# Nanobody swaps against a Pyrobaculum PaRep2b domain-containing protein

The target is a PaRep2b domain-containing protein from an unclassified Pyrobaculum.

Target sequence (possibly a single domain): MEEGRSRSALRLVGLERDGVKVLDVKTEEKDDKLYVTLRAEVDGAAGEYKITFYREGSGARRLMFYVKGEEAVARVVKLVEVLTGERPSVAERPDGLTRIGGAGRHIDALARYEELREAIERWSNR

Starting nanobody, numbered sequentially rather than by an antibody scheme: QVQLVESGGGLVQAGGSLRLSCAASGRSISDFDMGWFRQAPGKEREIVGAIGAVFGTTYYADSVRGRVTISRDYAQNTVYLQMNSLKPEDTAVYYCAASFVFNGLDIRRERNYDYWGQGTQVTVSS

All structures and binding outcomes here come from computed models of the complex, and none has been measured.

## Design 1: N103E

Q: The starting nanobody is our reference, the best design so far. Its CDR3 residue N103 rests against target Y49, K50 and F65 and hydrogen-bonds to the K50 backbone. Should I expect N103E to leave binding intact, or change it?

A: Change it, for the worse, according to the prediction. The binder cannot be placed reliably, so its new contacts are unknown. A longer, charged side chain may fit poorly where a compact amide meets the target backbone. N103 stays.

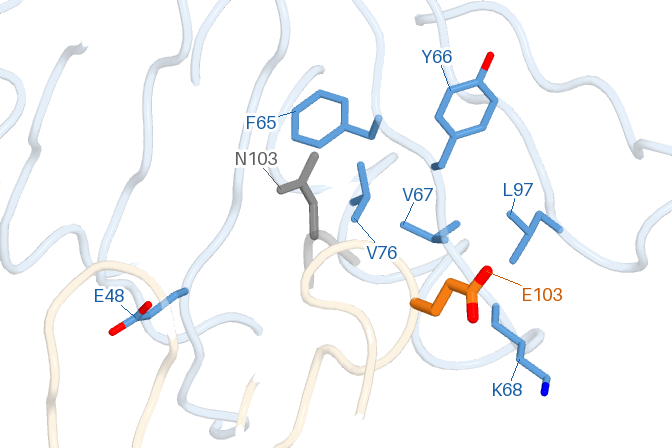
N103E laid onto the reference pose, with the old side chain gray, the new one orange and target residues, including E48, F65 and Y66, blue. In every panel, a dashed line is a polar contact in that particular model; the text counts only contacts that most of the models share.

## Design 2: F55Y

Q: Binder F55, in CDR2, lies across target strand residues D24, V25, K26, T37, L38, R39 and E48, and its backbone hydrogen-bonds to E48. What would you expect F55Y to do to binding?

A: Probably weaken it. The model finds no dependable pose. Tyrosine adds only a hydroxyl, which suggests that this site has little tolerance for extra polarity or length at the ring's tip. The reference stands.

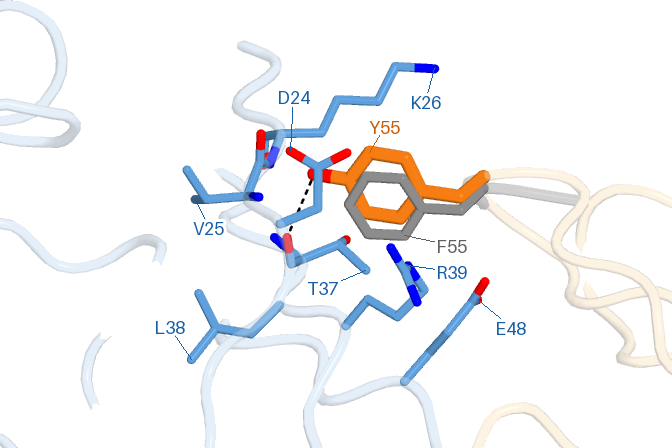
F55Y among target D24, V25, K26, T37, L38, R39 and E48.

## Design 3: R111K

Q: Binder R111, in CDR3, forms a salt bridge with E71 on a target helix. Should I worry about R111K?

A: No, predicted binding is about the same. Lysine keeps the charge but makes no lasting target contact. The bridge seems dispensable, perhaps because binder R109 also pairs with E71. The swap is not carried forward.

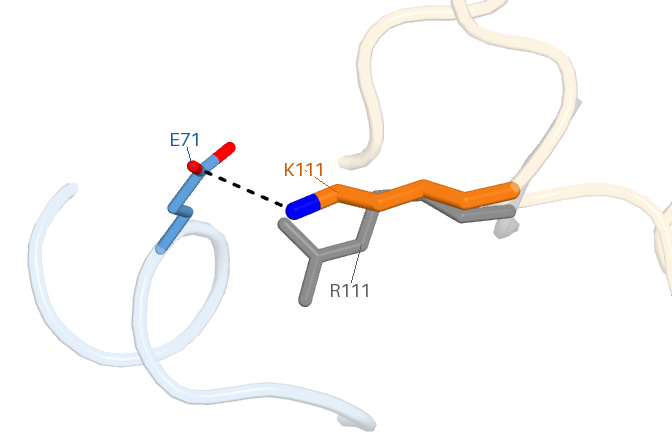
R111K beside target E71.

## Design 4: N103R

Q: Binder N103 meets target Y49, K50 and F65 with a small, neutral side chain. How does N103R look for binding?

A: Poor; predicted binding deteriorates, and no trustworthy pose emerges. Since both charges fare badly here, the likelier issue is losing asparagine's size and hydrogen-bonding geometry. The reference keeps N103.

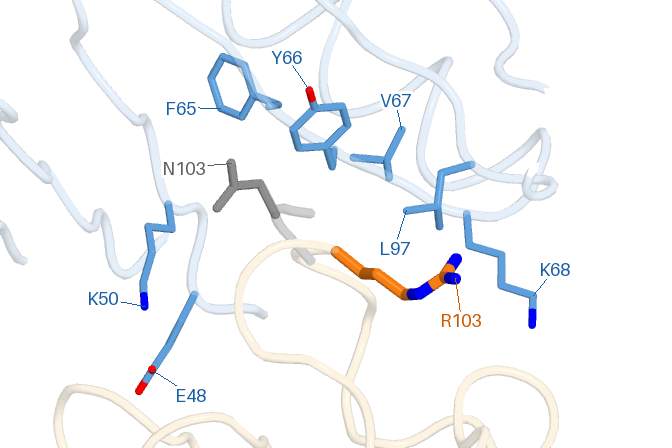
N103R laid onto the reference pose, near target E48, K50, F65 and Y66.

## Design 5: F55H

Q: Binder F55 spans the target stretches D24 to K26 and T37 to R39. Does F55H make the binder stick better?

A: No, it is predicted to bind worse, with its position left uncertain. Histidine is still a ring, but smaller and more polar, and it probably covers the nonpolar parts of these strands less well. F55 stays.

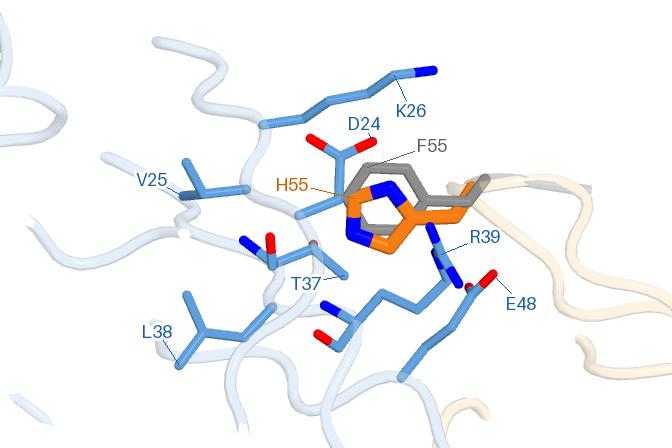
F55H laid onto the reference pose, with target D24 to K26, T37 to R39 and E48.

## Design 6: F55H/V101Q

Q: Binder F55 lies on the target strands, while V101, in CDR3, has no stable target contact. Should I expect F55H/V101Q to leave binding intact, or change it?

A: Expect a change for the worse. The model again settles on no clear arrangement. F55H is unfavorable alone and V101Q does not rescue it, though the glutamine's own effect is unknown. Neither swap is kept.

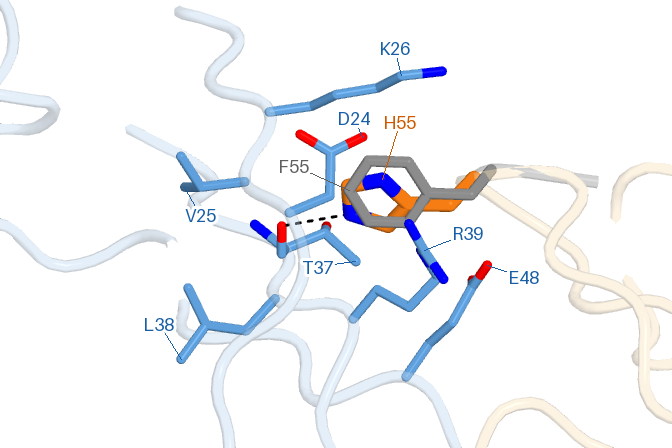
The F55H swap of this pair, near target V25, K26, T37, R39 and E48.

## Design 7: F55N

Q: Binder F55 touches target V25, L38 and their strand neighbors. What would you expect F55N to do to binding strength, if anything?

A: Weaken it, the prediction says. No reliable pose is found. Asparagine could in principle keep the backbone hydrogen bond to target E48, so the missing nonpolar ring is the likely cause. The reference is unchanged.

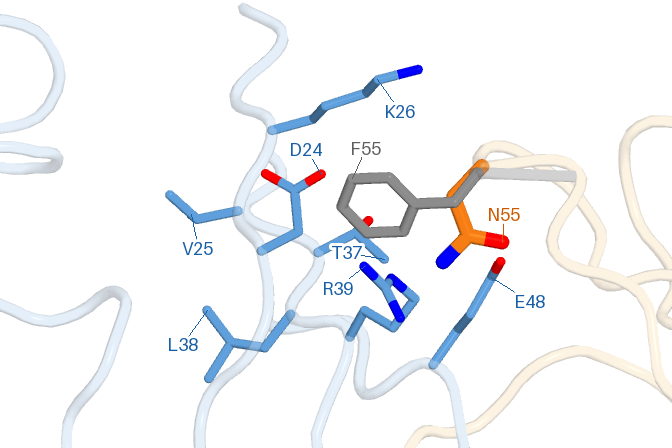
F55N laid onto the reference pose, near target V25, K26, L38, R39 and E48.

## Design 8: G104L

Q: Binder G104, in CDR3, hydrogen-bonds through its backbone to R75 on a target helix. Should I worry about G104L?

A: No, it seems to leave predicted binding alone, although the pose shifts. L104 leans on target V67 and K68. Binder G56 gains a backbone hydrogen bond to target E48, and binder F102 and L105 reach target Y35 and Y49, respectively. Binder N103 loses touch with target F65. Gains and losses may cancel, and G104 stays.

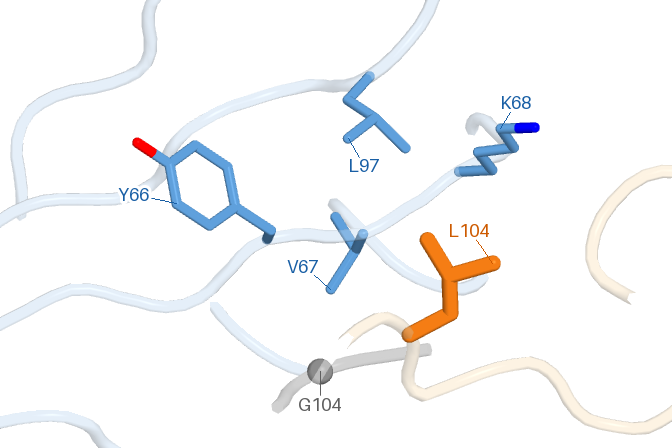
G104L with the old binder laid onto the new pose, near target Y66, V67, K68 and L97.

## Design 9: S99D

Q: Binder S99, in CDR3, makes no persistent contact with the target. How does S99D look for binding?

A: Very promising: predicted binding improves greatly. D99 forms a salt bridge with K68, a target loop residue already paired with binder D114. Binder V101 also settles against target V67, K68 and L97. The added charge pair plausibly anchors CDR3 so that the valine can engage. This design becomes the reference.

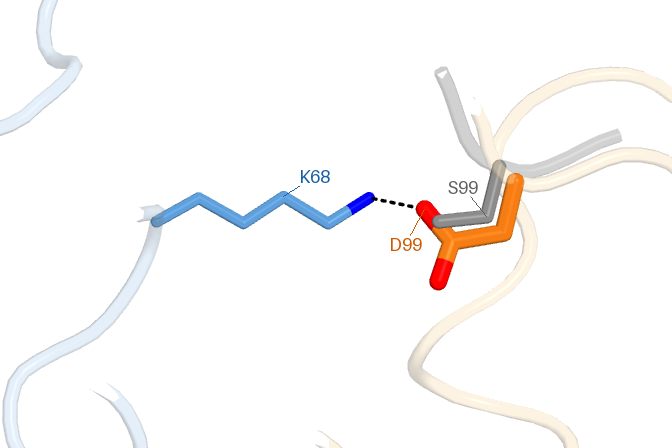
S99D beside target K68.

## Design 10: F55Y

Q: With D99 in the binder, F55 still covers target D24 to K26, T37 to R39 and E48. Does F55Y make this version stick better?

A: No, modelled binding is far worse, and the binder has no convincing placement. The CDR3 salt bridge apparently cannot make up for a more polar ring in CDR2. The reference keeps F55.

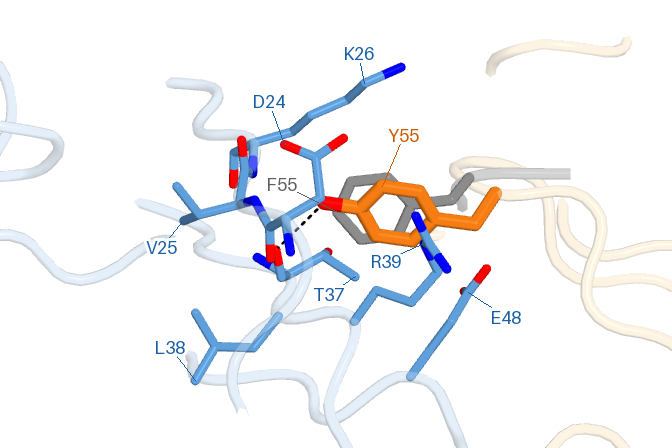
F55Y with target D24 to K26, T37 to R39 and E48.

## Design 11: G52H/L105Q

Q: Binder G52, in CDR2, only grazes target E48, and binder L105, in CDR3, sits against target K68 and A72. Should I expect G52H/L105Q to leave binding intact, or change it?

A: Change it, for the better, in the model. H52 rests against target E48 and Q105 hydrogen-bonds to the target K68 backbone, while binder T57 loses contact with target R39. Histidine may fill space that glycine leaves empty, and glutamine offers a bond that leucine's side chain cannot. Their contributions cannot be separated, and both enter the reference.

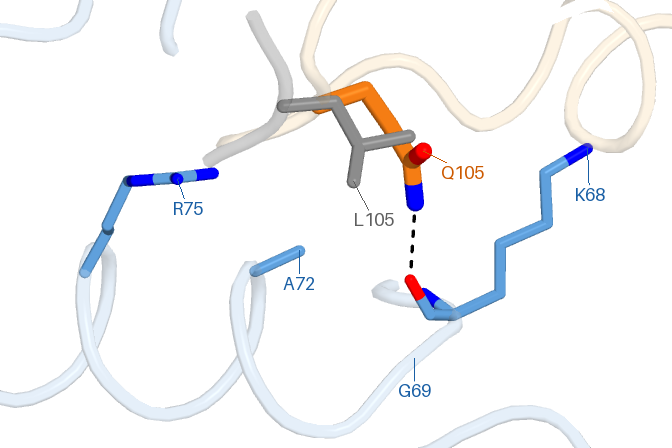
The L105Q swap of this pair, with target K68, G69, A72 and R75.

## Design 12: F55K

Q: The target patch under binder F55 includes acidic D24 and E48 as well as basic K26 and R39. What would you expect F55K to do to binding?

A: Weaken it severely, by the prediction. No credible pose results. Despite its charged residues, the patch probably offers their carbon-rich stems as a surface for a flat ring, which a flexible, charged lysine cannot replace. F55 stays.

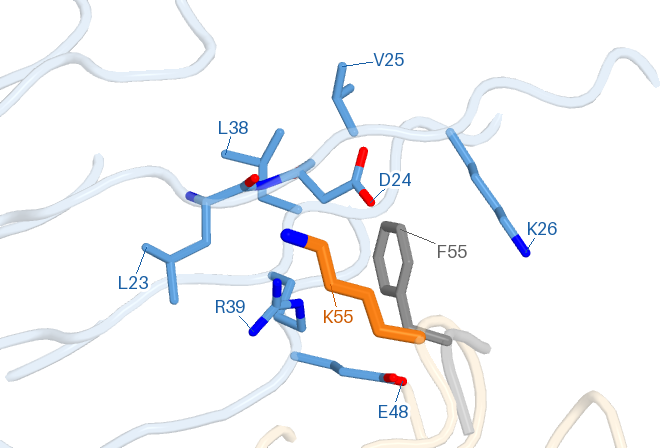
F55K laid onto the reference pose, near target D24, K26, R39 and E48.

## Design 13: D99S/V101I

Q: Binder D99 forms a salt bridge with target K68, and binder V101 nestles against target V67, K68 and L97. Should I worry about D99S/V101I?

A: Yes, binding is predicted to worsen sharply. Neither S99 nor I101 holds a target contact, and binder N112 loses its backbone hydrogen bond to K68. This fits the idea of D99 as an anchor, but the pair alone cannot show how much each swap costs. Both are dropped.

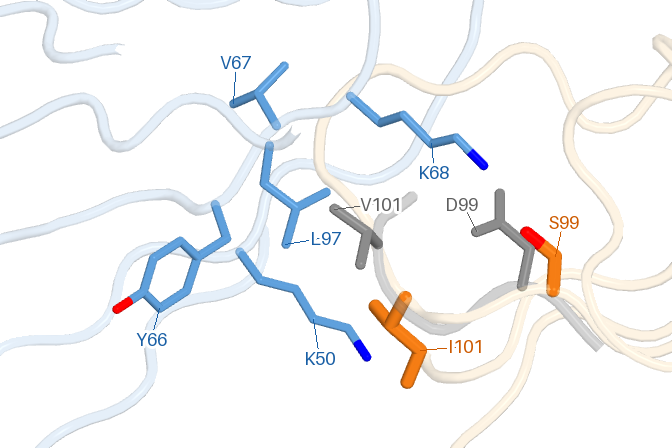
D99S/V101I near target K50, Y66, V67, K68 and L97.

## Design 14: N103F

Q: In the current reference, binder N103 hydrogen-bonds to the backbone of target K50 and Y66. How does N103F look for binding?

A: Very poor; computed binding falls steeply. F103 lies against target Y49, K50 and F65, and binder F102 reaches target L97. However, the asparagine's hydrogen bonds are gone, binder D99 loses its bridge to target K68, and binder V101 leaves target V67 and K68. The bulky ring seems to make its contacts at the expense of the rest of CDR3. N103 stays.

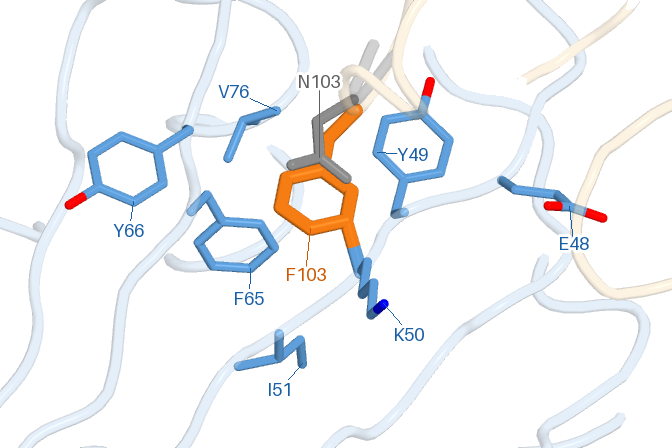
N103F among target residues including Y49, K50, F65 and Y66.

## Design 15: V101I

Q: Binder V101 touches target V67, K68 and L97. With D99 retained, does V101I make the binder stick better?

A: No, it makes predicted binding worse. I101 has no sustained target contact, and binder A53 loses a backbone hydrogen bond to target E48. Even one extra carbon may spoil a close fit. The loss is smaller than with D99S/V101I, suggesting that removing D99 adds its own cost. V101 stays.

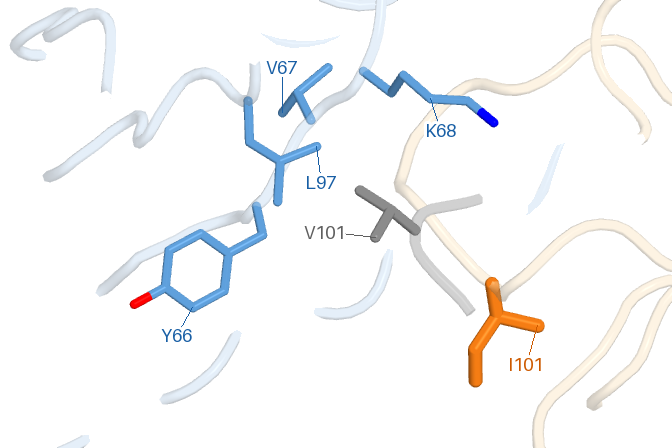
V101I beside target Y66, V67, K68 and L97.

## Design 16: N112S

Q: Binder N112, in CDR3, hydrogen-bonds through its backbone to target K68. Should I expect N112S to leave binding intact, or change it?

A: Expect it to stay about the same. Serine keeps the backbone bond, which probably explains the tolerance. Binder T57 and D106 gain contact with target R39 and A45, respectively, and binder I107 bonds backbone to backbone with target A46, yet these additions bring no clear benefit. The swap is not adopted.

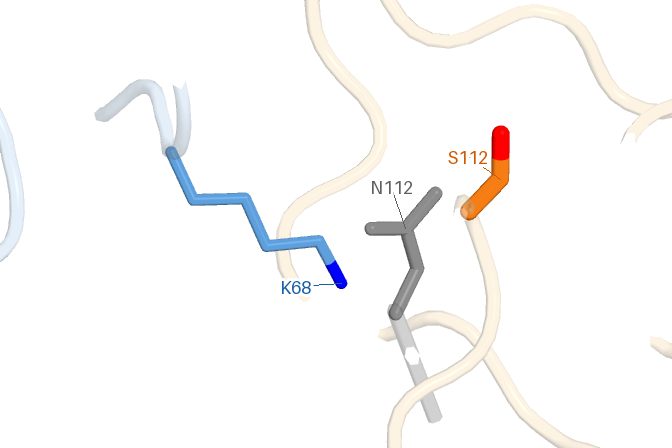
N112S beside target K68.

## Design 17: D33H

Q: Binder D33, in CDR1, sits close to target E48, which is also negatively charged. What would you expect D33H to do to binding?

A: Strengthen it, according to the model. H33 lies against E48, binder G104 gains a backbone-to-backbone hydrogen bond with that same residue, and binder T57 regains target R39. Relieving the repulsion probably lets the loops close in, and the ring's own contact may help. This design becomes the reference.

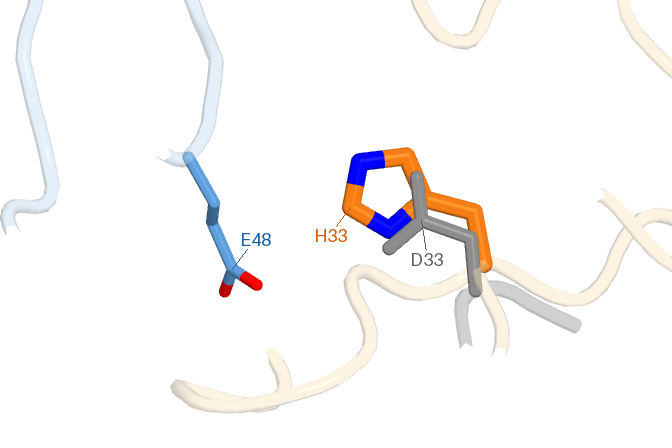
D33H beside target E48.

## Design 18: F55K

Q: Binder H33 and H52 now both touch target E48, as does F55 from its place on the strands. Should I worry about F55K in this setting?

A: Yes, binding is predicted to be far worse, with no dependable pose. As before, the site appears to need a nonpolar ring. The reference stands.

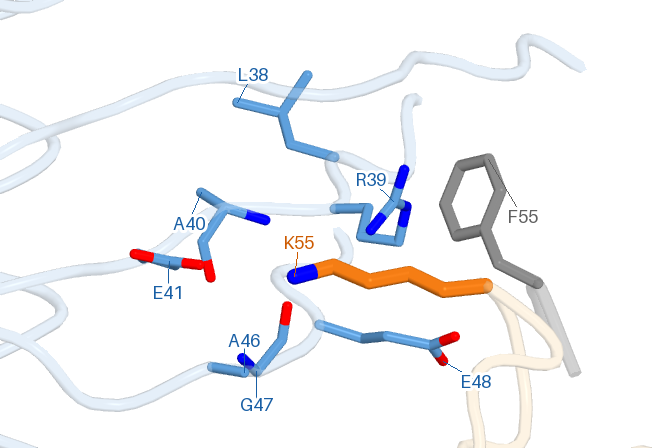
F55K laid onto the reference pose, near target L38, R39, E41 and E48.

## The resulting nanobody

The best overall is design 17, carrying D33H/G52H/S99D/L105Q. It is predicted to bind far better than the start, and its interface is modelled with confidence.

Final sequence: QVQLVESGGGLVQAGGSLRLSCAASGRSISDFHMGWFRQAPGKEREIVGAIHAVFGTTYYADSVRGRVTISRDYAQNTVYLQMNSLKPEDTAVYYCAADFVFNGQDIRRERNYDYWGQGTQVTVSS

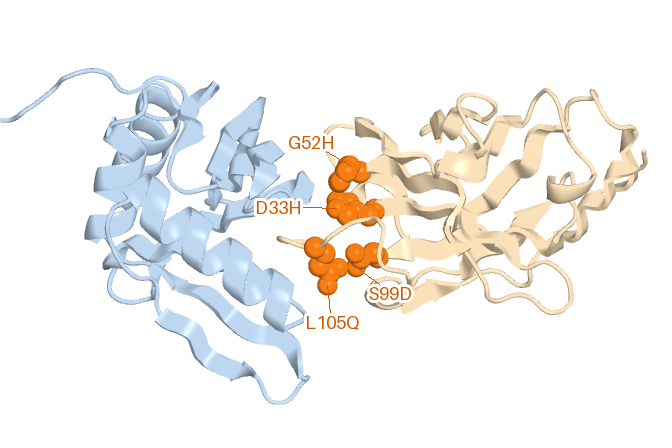
The final complex, with the target pale blue, the binder pale orange and the side chains that differ from the start as orange spheres.

## What this target wants from a binder

On the target strands, the predictions favor phenylalanine at binder position 55. Tyrosine, histidine, asparagine and lysine all fare worse, though other nonpolar residues are untested. Around target E48, they favor backbone hydrogen bonds from binder positions 53 to 55 and 104, and histidine over aspartate at 33. Binder H52 and Q105 are favored as a pair, touching target E48 and the K68 backbone, respectively.

At the target's K68 loop, the predictions favor aspartate at binder position 99, alongside binder D114, and valine at 101 to fit against target Y66 to K68 and L97. Binder position 103 is best served by asparagine, a small, neutral amide that bonds to the target backbone.

Binder swaps R111K, G104L and N112S make little predicted difference. The changes to avoid are added polarity at 55, a larger or charged residue at 103, isoleucine at 101, loss of the acid at 99, and a return to negative charge at 33.